# Varying an antibody interface against a MIP18 family-like domain

The target is a MIP18 family-like domain-containing protein.

Target sequence: MDKEALKEKIIAALRNVYDPEIPVNVYDLGFIYNIDISDEGKVHILMTLTVPGCPIYHIITRNVAETIKQIEGVKDVEVELTFEPRWSIDKITEEGKKKLRELGYNI

Starting antibody Fv: VH: QVQLVQSGAEVKKPGASVKVSCKAFGYTFTIGVIHWVRQAPGQGLEWVGWILPQNGDTKYAQKFQGRVTMTRDTSISTAYMELSRLRSDDTAVYYCARLVKSLYGAFLDVWGQGTMVTVSS VL: DIQMTQSPSSVSASVGDRVTIACRASQDIRGFLNWYQQRPGKAPQLLIYAADRLHSGVPSRFSGSGSGTDFTLTINSLQPEDFATYYCQQTESEPPTFGGGTKLEIK

A model of the two together, with the target as the first chain:
Amino acid sequence: MDKEALKEKIIAALRNVYDPEIPVNVYDLGFIYNIDISDEGKVHILMTLTVPGCPIYHIITRNVAETIKQIEGVKDVEVELTFEPRWSIDKITEEGKKKLRELGYNI
Amino acid sequence: QVQLVQSGAEVKKPGASVKVSCKAFGYTFTIGVIHWVRQAPGQGLEWVGWILPQNGDTKYAQKFQGRVTMTRDTSISTAYMELSRLRSDDTAVYYCARLVKSLYGAFLDVWGQGTMVTVSS
Amino acid sequence: DIQMTQSPSSVSASVGDRVTIACRASQDIRGFLNWYQQRPGKAPQLLIYAADRLHSGVPSRFSGSGSGTDFTLTINSLQPEDFATYYCQQTESEPPTFGGGTKLEIK
Repeated sequence: MDKEALKEKIIAALRNVYDPEIPVNVYDLGFIYNIDISDEGKVHILMTLTVPGCPIYHIITRNVAETIKQIEGVKDVEVELTFEPRWSIDKITEEGKKKLRELGYNI
Repeated sequence: QVQLVQSGAEVKKPGASVKVSCKAFGYTFTIGVIHWVRQAPGQGLEWVGWILPQNGDTKYAQKFQGRVTMTRDTSISTAYMELSRLRSDDTAVYYCARLVKSLYGAFLDVWGQGTMVTVSS
Repeated sequence: DIQMTQSPSSVSASVGDRVTIACRASQDIRGFLNWYQQRPGKAPQLLIYAADRLHSGVPSRFSGSGSGTDFTLTINSLQPEDFATYYCQQTESEPPTFGGGTKLEIK
């Protein structure tokens, strides 16, 4: 399988998954630390959130998994949550910063 | 306006249970986390626990583990806290509060008005 | 658990004074510290989040500073409505713990 093509589809799909409280997608917020694809089409997502003390991770990780699972060639999805390293504002992509500034954030 | 409205004051005897409600207005109830915080007369704030309205997940302070149960009914945007085997030192005002996150942190931005629970014989 | 220590436990001040309230964490909480104001007979209200960011509608005479373990709340030019109890809270880790409070009284 062409893993690079599948990874691009996964990233495009992640750009349609939004944080329920911050109206920017999870990829541009810098929440995605790693995307790994097996030869069998198993996808492992290593991701984070803004703060460890907020328990909304079940909602976001479920939405990530469901969106990726719909992609042709994906056999299974595992989403792993980590806070190492802790998320920081410098992890936001340039496109994410642009979207946040358009929404009135001072970033 | 975003608002949390709590049920009225309760007077209970030791050994009884109390169930306090917290109804949400003006936002999507399944976004955010509902925290419960109590305050004994003349004392500071004490965290009791939280419930995640989206899926019903909970976490309780160790002190209350085994005596507190938090539930919610998403159809009426209402969270509940039930405290059992009440003691006189459970006399307090019980607050619900919404925890939200921003890019910069998590905080309790909206508080209910509080529910006085008095435990006396 | 992270212990939060506030000092002083109470302070007497006059309208127009500058007041500083301290909050110390038992371990590094980075900048994940909130301040709440509680007027007599009322629920707490959010004043400052993330150590130094004013919540919407909070007067600019309030400011917060600090990082790591040592934090301060400063009220410039004290007003009659500022006589209340102030609580700090950390959200770096669970349980989210509060300081013991600082009661600000009119002199």

Every structure and binding effect here is a computed prediction, presumably reasonable but not measured.

## The heavy-chain CDR-H1 and CDR-H2 loops

The first variant changes G to Y at heavy-chain position 32, numbering sequentially along each chain. This CDR-H1 glycine only grazes target E21. Once the change is made, the binder is predicted to grip the target more loosely than the starting design, our baseline. The variant has no reliable modelled pose, so a lack of room for the ring is only a guess. G32 stays.

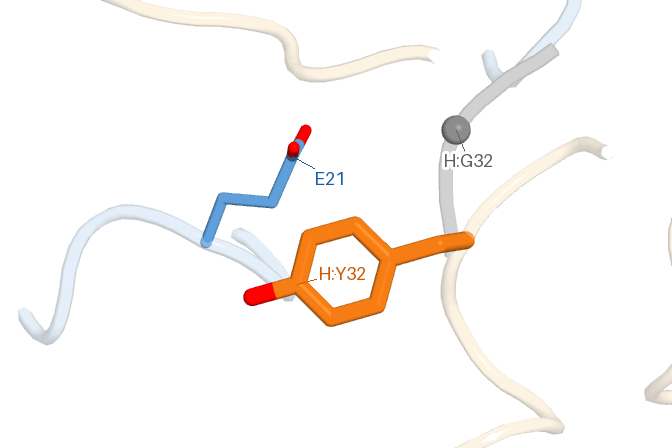
G to Y at heavy-chain position 32 near target E21, with the old side chain in gray, the new one in orange and target residues in blue. Dashes in these pictures mark polar contacts in a single prediction; the description keeps to bonds found in a majority of the models.

Next comes G to A at heavy-chain position 32, adding just a methyl group where glycine brushes target E21. With alanine in place, the binder is expected to underperform the baseline, and its pose is again uncertain. Since small and large replacements both lose, the loop may need glycine's tight fit or backbone freedom.

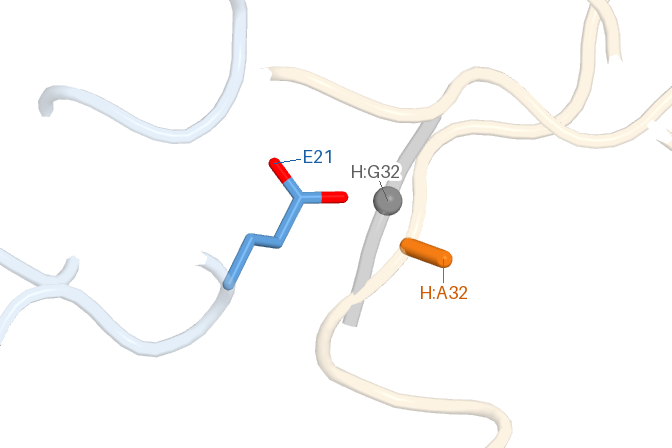
G to A at heavy-chain position 32, beside target E21.

In CDR-H2, L to W at heavy-chain position 52 replaces a leucine in faint contact with target P55, I56 and I59. Predicted affinity for this variant drops sharply. No dependable pose emerges, but the bulky indole plausibly cannot fit against this target helix. The baseline keeps L52.

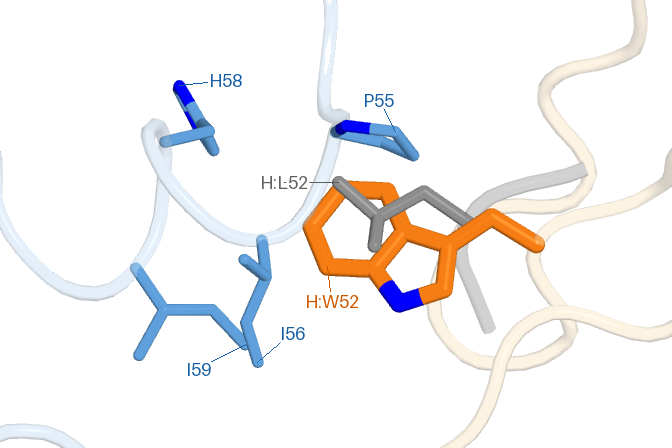
L to W at heavy-chain position 52, with target P55, I56, H58 and I59.

## CDR-H3 and the target's acidic loop

The next change is K to I at heavy-chain position 101. The lysine forms a salt bridge with target D19, makes a backbone hydrogen bond to target E21, and rests against target C54 and I56. With isoleucine there, the binder is predicted to hold the target far more loosely than the baseline does. Its placement is unreliable, though losing the positive charge beside an acidic loop is a likely cause. The change is dropped.

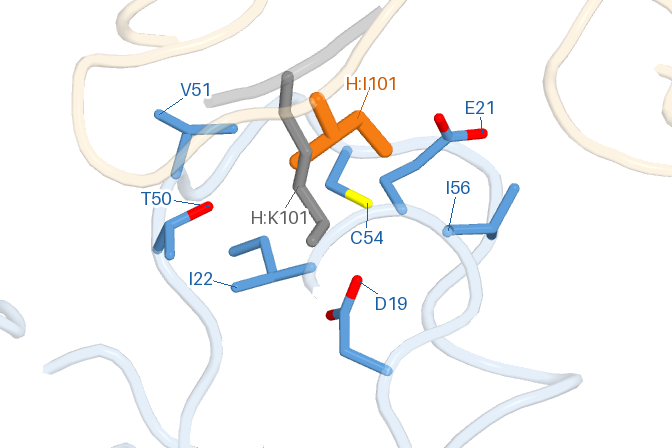
K to I at heavy-chain position 101, with target residues including D19, E21, C54 and I56.

K to R at heavy-chain position 101 replaces the same lysine, the partner of target D19. With arginine in place, the binder outperforms the baseline in the prediction. R101 keeps the lysine's contacts and adds a salt bridge to target E21 and a hydrogen bond to target T50. Its broad, charged guanidinium group probably reaches more partners than lysine's amine can. This variant becomes the baseline.

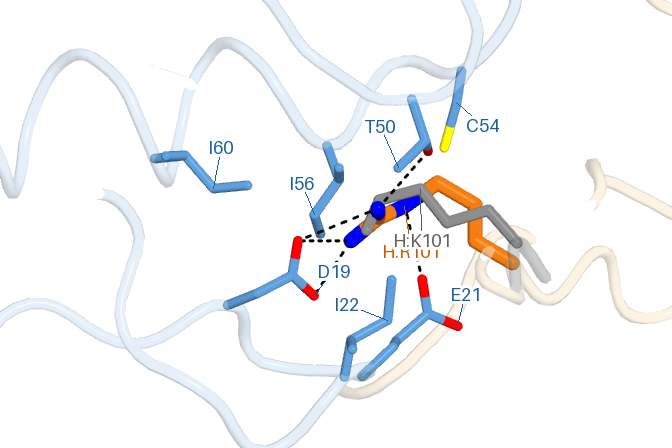
K to R at heavy-chain position 101, with target residues including D19, E21 and T50.

## Hydrophobic contacts across the heavy chain

L to I at heavy-chain position 52 reshapes a side chain that now leans on target I59. Predicted affinity stays about the same. The isoleucine meets target P55 instead, while light-chain F32 gains contact with target P52 and light-chain E94 loses contact with target G53. This looks like an even trade, and L52 remains.

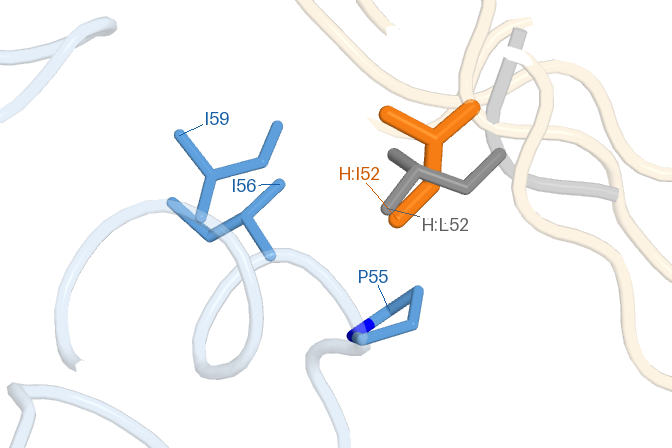
L to I at heavy-chain position 52, with target P55, I56 and I59.

In CDR-H1, I to M at heavy-chain position 31 replaces a residue that skims target P20 and E21. Once the change is made, the binder is expected to grip more loosely than the baseline does. Methionine settles against target P20, so the contacts do not explain the loss, although ordering a more flexible side chain may carry a cost. I31 stays.

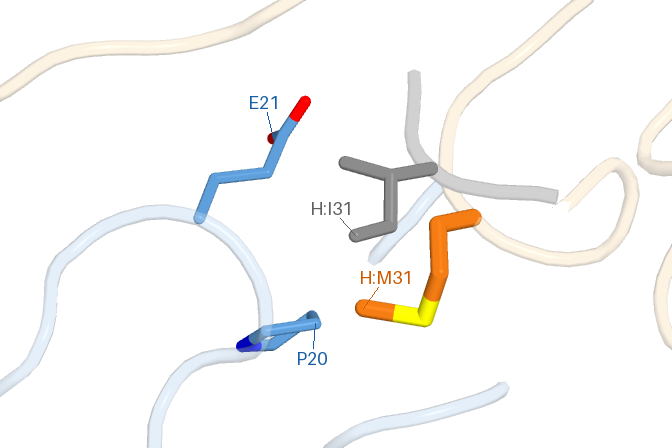
I to M at heavy-chain position 31, with target P20 and E21.

In CDR-H3, Y to F at heavy-chain position 104 removes a hydroxyl. The tyrosine lies against target I89 and hydrogen bonds to the backbone of target N106. With phenylalanine in place, the binder is predicted to roughly match the baseline. The ring still meets target I89, but its hydrogen bond is gone, as is the one between heavy-chain R101 and target T50. The ring seems to matter more than the hydroxyl. Y104 is retained.

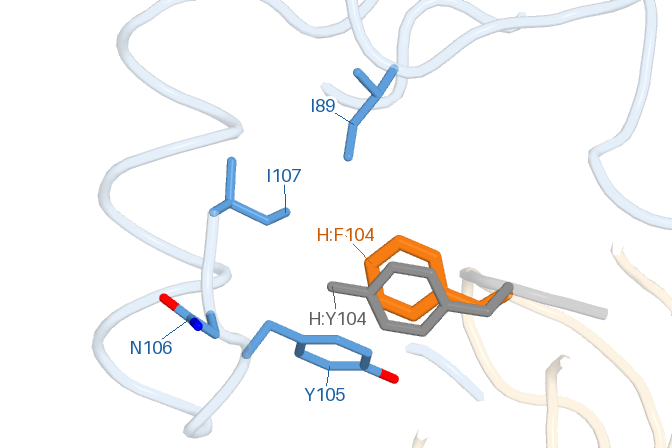
Y to F at heavy-chain position 104, with target I89, Y105, N106 and I107.

## CDR-L1 and target R86

R to S at light-chain position 30 replaces an arginine that hydrogen bonds to the backbone of target W87 and presses against target R86, another positive residue. Predicted affinity for this variant goes up. Serine still contacts target R86 but gives up the hydrogen bond. Elsewhere, heavy-chain R101 gains packing against target E21, and light-chain F32 against target P52. Relief from charge repulsion probably outweighs the lost bond, and S30 joins the baseline.

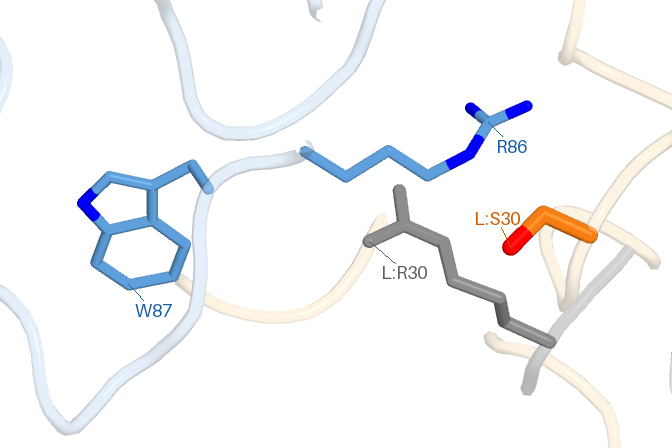
R to S at light-chain position 30, with target R86 and W87.

## Along CDR-H2 and CDR-H3

L to I at heavy-chain position 52 returns on this new baseline, where leucine still sits against target I59. Once the change is made, the binder is predicted to grip about as tightly as the baseline does. Contact again shifts to target P55, suggesting that either similarly sized side chain suits this helix. L52 stays.

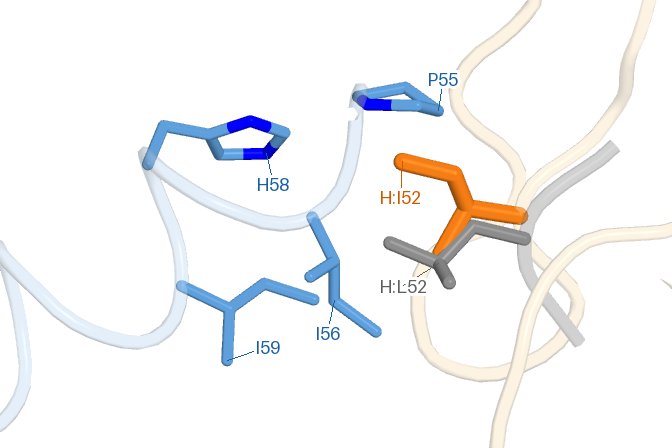
L to I at heavy-chain position 52, beside target P55, I56, H58 and I59.

S to Y at heavy-chain position 102 enlarges a CDR-H3 residue that just reaches target I22 and T50. With tyrosine in place, the binder is expected to underperform the baseline. The ring contacts target Y105, but heavy-chain R101 loses its packing against target E21, and heavy-chain L103 loses target L100. The added bulk may unsettle its neighbours, and the change is not kept.

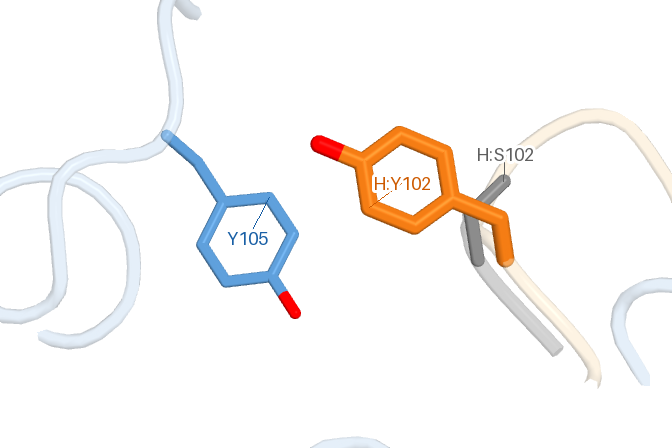
S to Y at heavy-chain position 102, with target Y105.

Q to N at heavy-chain position 54 shortens a CDR-H2 side chain resting on target I59. Predicted affinity is essentially unchanged. Asparagine still reaches that residue, though heavy-chain R101 loses its packing against target E21. Either amide appears adequate, and Q54 remains.

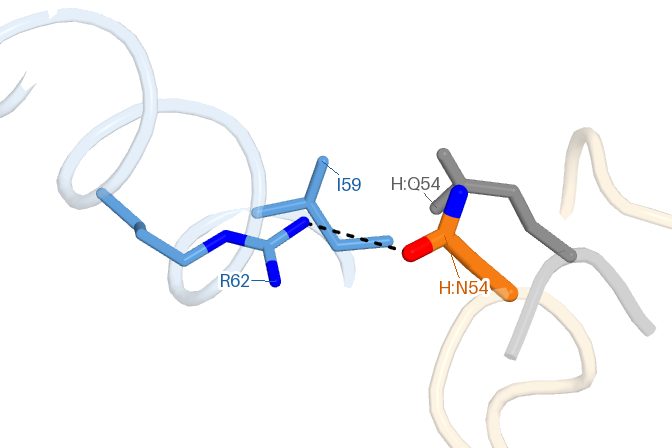
Q to N at heavy-chain position 54, with target I59 and R62.

Also in CDR-H2, D to S at heavy-chain position 57 removes a charge that lightly brushes target H58. After this change, the binder is expected to hold on about as tightly as the baseline does. Serine makes no lasting contact with the target, which suggests that this position contributes little. D57 stays.

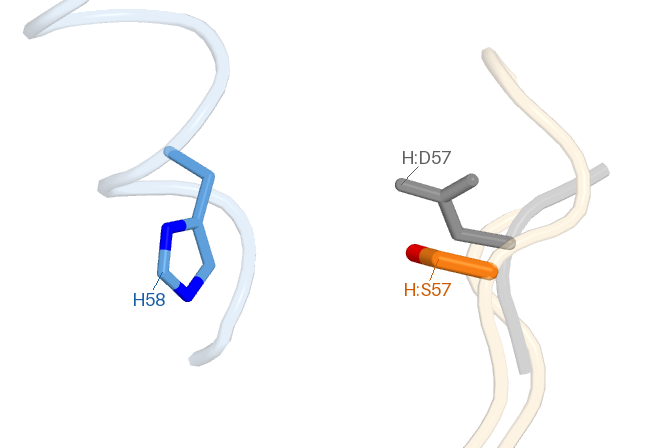
D to S at heavy-chain position 57, with target H58.

In CDR-H3, A to Y at heavy-chain position 106 replaces a methyl group nestled against target V51. With tyrosine in place, the binder falls short of the baseline in the prediction. The new side chain contacts target V51, G53 and C54 and hydrogen bonds to the backbone of that glycine, while light-chain S30 loses contact with target R86. Accommodating the ring may shift the wider interface enough to outweigh the local gains. A106 is retained.

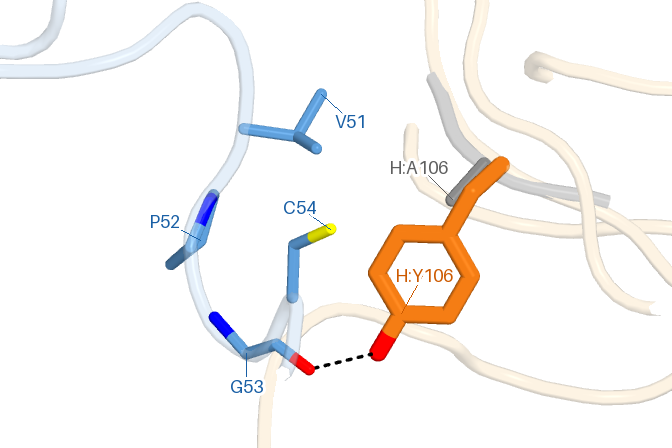
A to Y at heavy-chain position 106, with target V51, P52, G53 and C54.

## Polar positions in CDR-L1 and CDR-H3

S to D at light-chain position 30 puts a negative charge where serine contacts target R86. Predicted affinity for this variant stays about the same. Aspartate only grazes that arginine and forms no salt bridge, while light-chain E92 gains packing against target P52 and R86. The earlier benefit at this position therefore seems to come from removing a positive charge, with little to gain from reversing it. S30 stays.

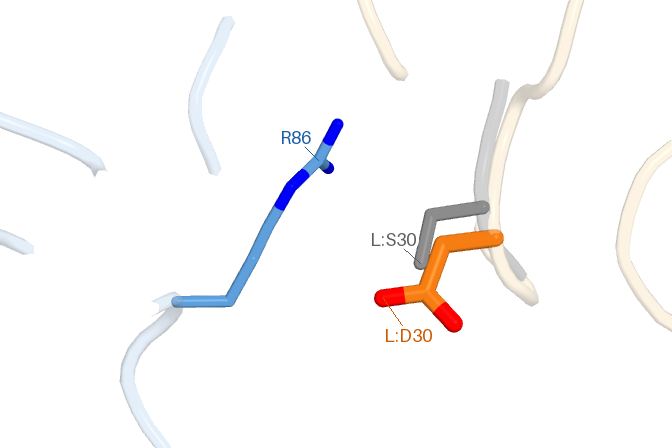
S to D at light-chain position 30, with target R86.

S to N at heavy-chain position 102 puts an amide in place of the serine that skims target I22 and T50. Once the change is made, the binder is predicted to grip the target more tightly than the baseline does. Asparagine makes only glancing contact with target I22, T50 and Y105, but heavy-chain Y104 now packs against target Y105. The benefit may be indirect, with a modest side chain settling the loop where tyrosine disturbs it. N102 is carried forward.

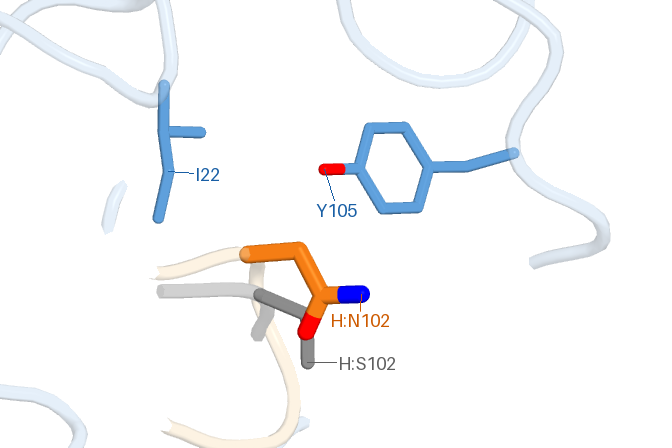
S to N at heavy-chain position 102, with target I22 and Y105.

## The interface as a whole

The best design in the series combines K to R at heavy-chain position 101, S to N at heavy-chain position 102 and R to S at light-chain position 30. Its predicted binding is far better than that of the starting design, and its interface is modelled with confidence.

Final antibody Fv: VH: QVQLVQSGAEVKKPGASVKVSCKAFGYTFTIGVIHWVRQAPGQGLEWVGWILPQNGDTKYAQKFQGRVTMTRDTSISTAYMELSRLRSDDTAVYYCARLVRNLYGAFLDVWGQGTMVTVSS VL: DIQMTQSPSSVSASVGDRVTIACRASQDISGFLNWYQQRPGKAPQLLIYAADRLHSGVPSRFSGSGSGTDFTLTINSLQPEDFATYYCQQTESEPPTFGGGTKLEIK

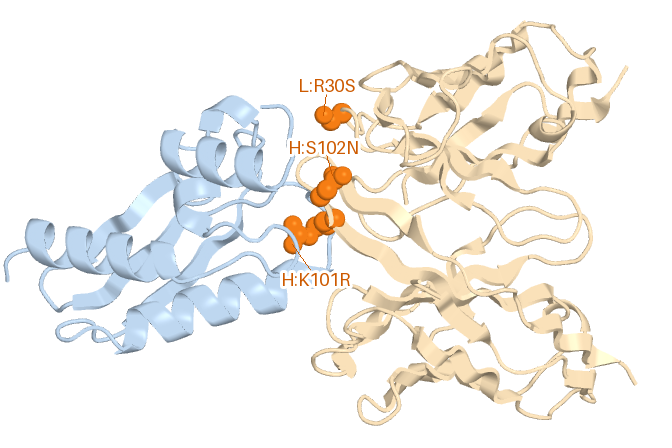
The whole final complex, with the target in pale blue, the binder in pale orange and the side chains that differ from the start as orange spheres.

The predictions favor a binder that respects the target's charges. Arginine at heavy-chain position 101 pairs with target D19 and E21, and light-chain E92 pairs with target R86. At light-chain position 30, beside that same target arginine, serine and aspartate fare about equally.

Hydrophobic packing carries much of the remaining modelled interface. Heavy-chain V33 and W50 meet target P55, heavy-chain L103 covers target I22, W87, L100 and Y105, and light-chain F32 sits against target V51 and P52, although no variant tests these binder residues. Among the heavy-chain positions that are varied, the predictions favor isoleucine over methionine at 31, a medium aliphatic side chain at 52 and asparagine at 102. They accept either amide at 54, and tyrosine or phenylalanine at 104.

The predictions argue against replacing heavy-chain G32, trading the charge at heavy-chain position 101 for a hydrophobic side chain, or placing a positive charge beside target R86. They also disfavor large aromatic rings at heavy-chain positions 52, 102 and 106, even where a ring makes new contacts of its own.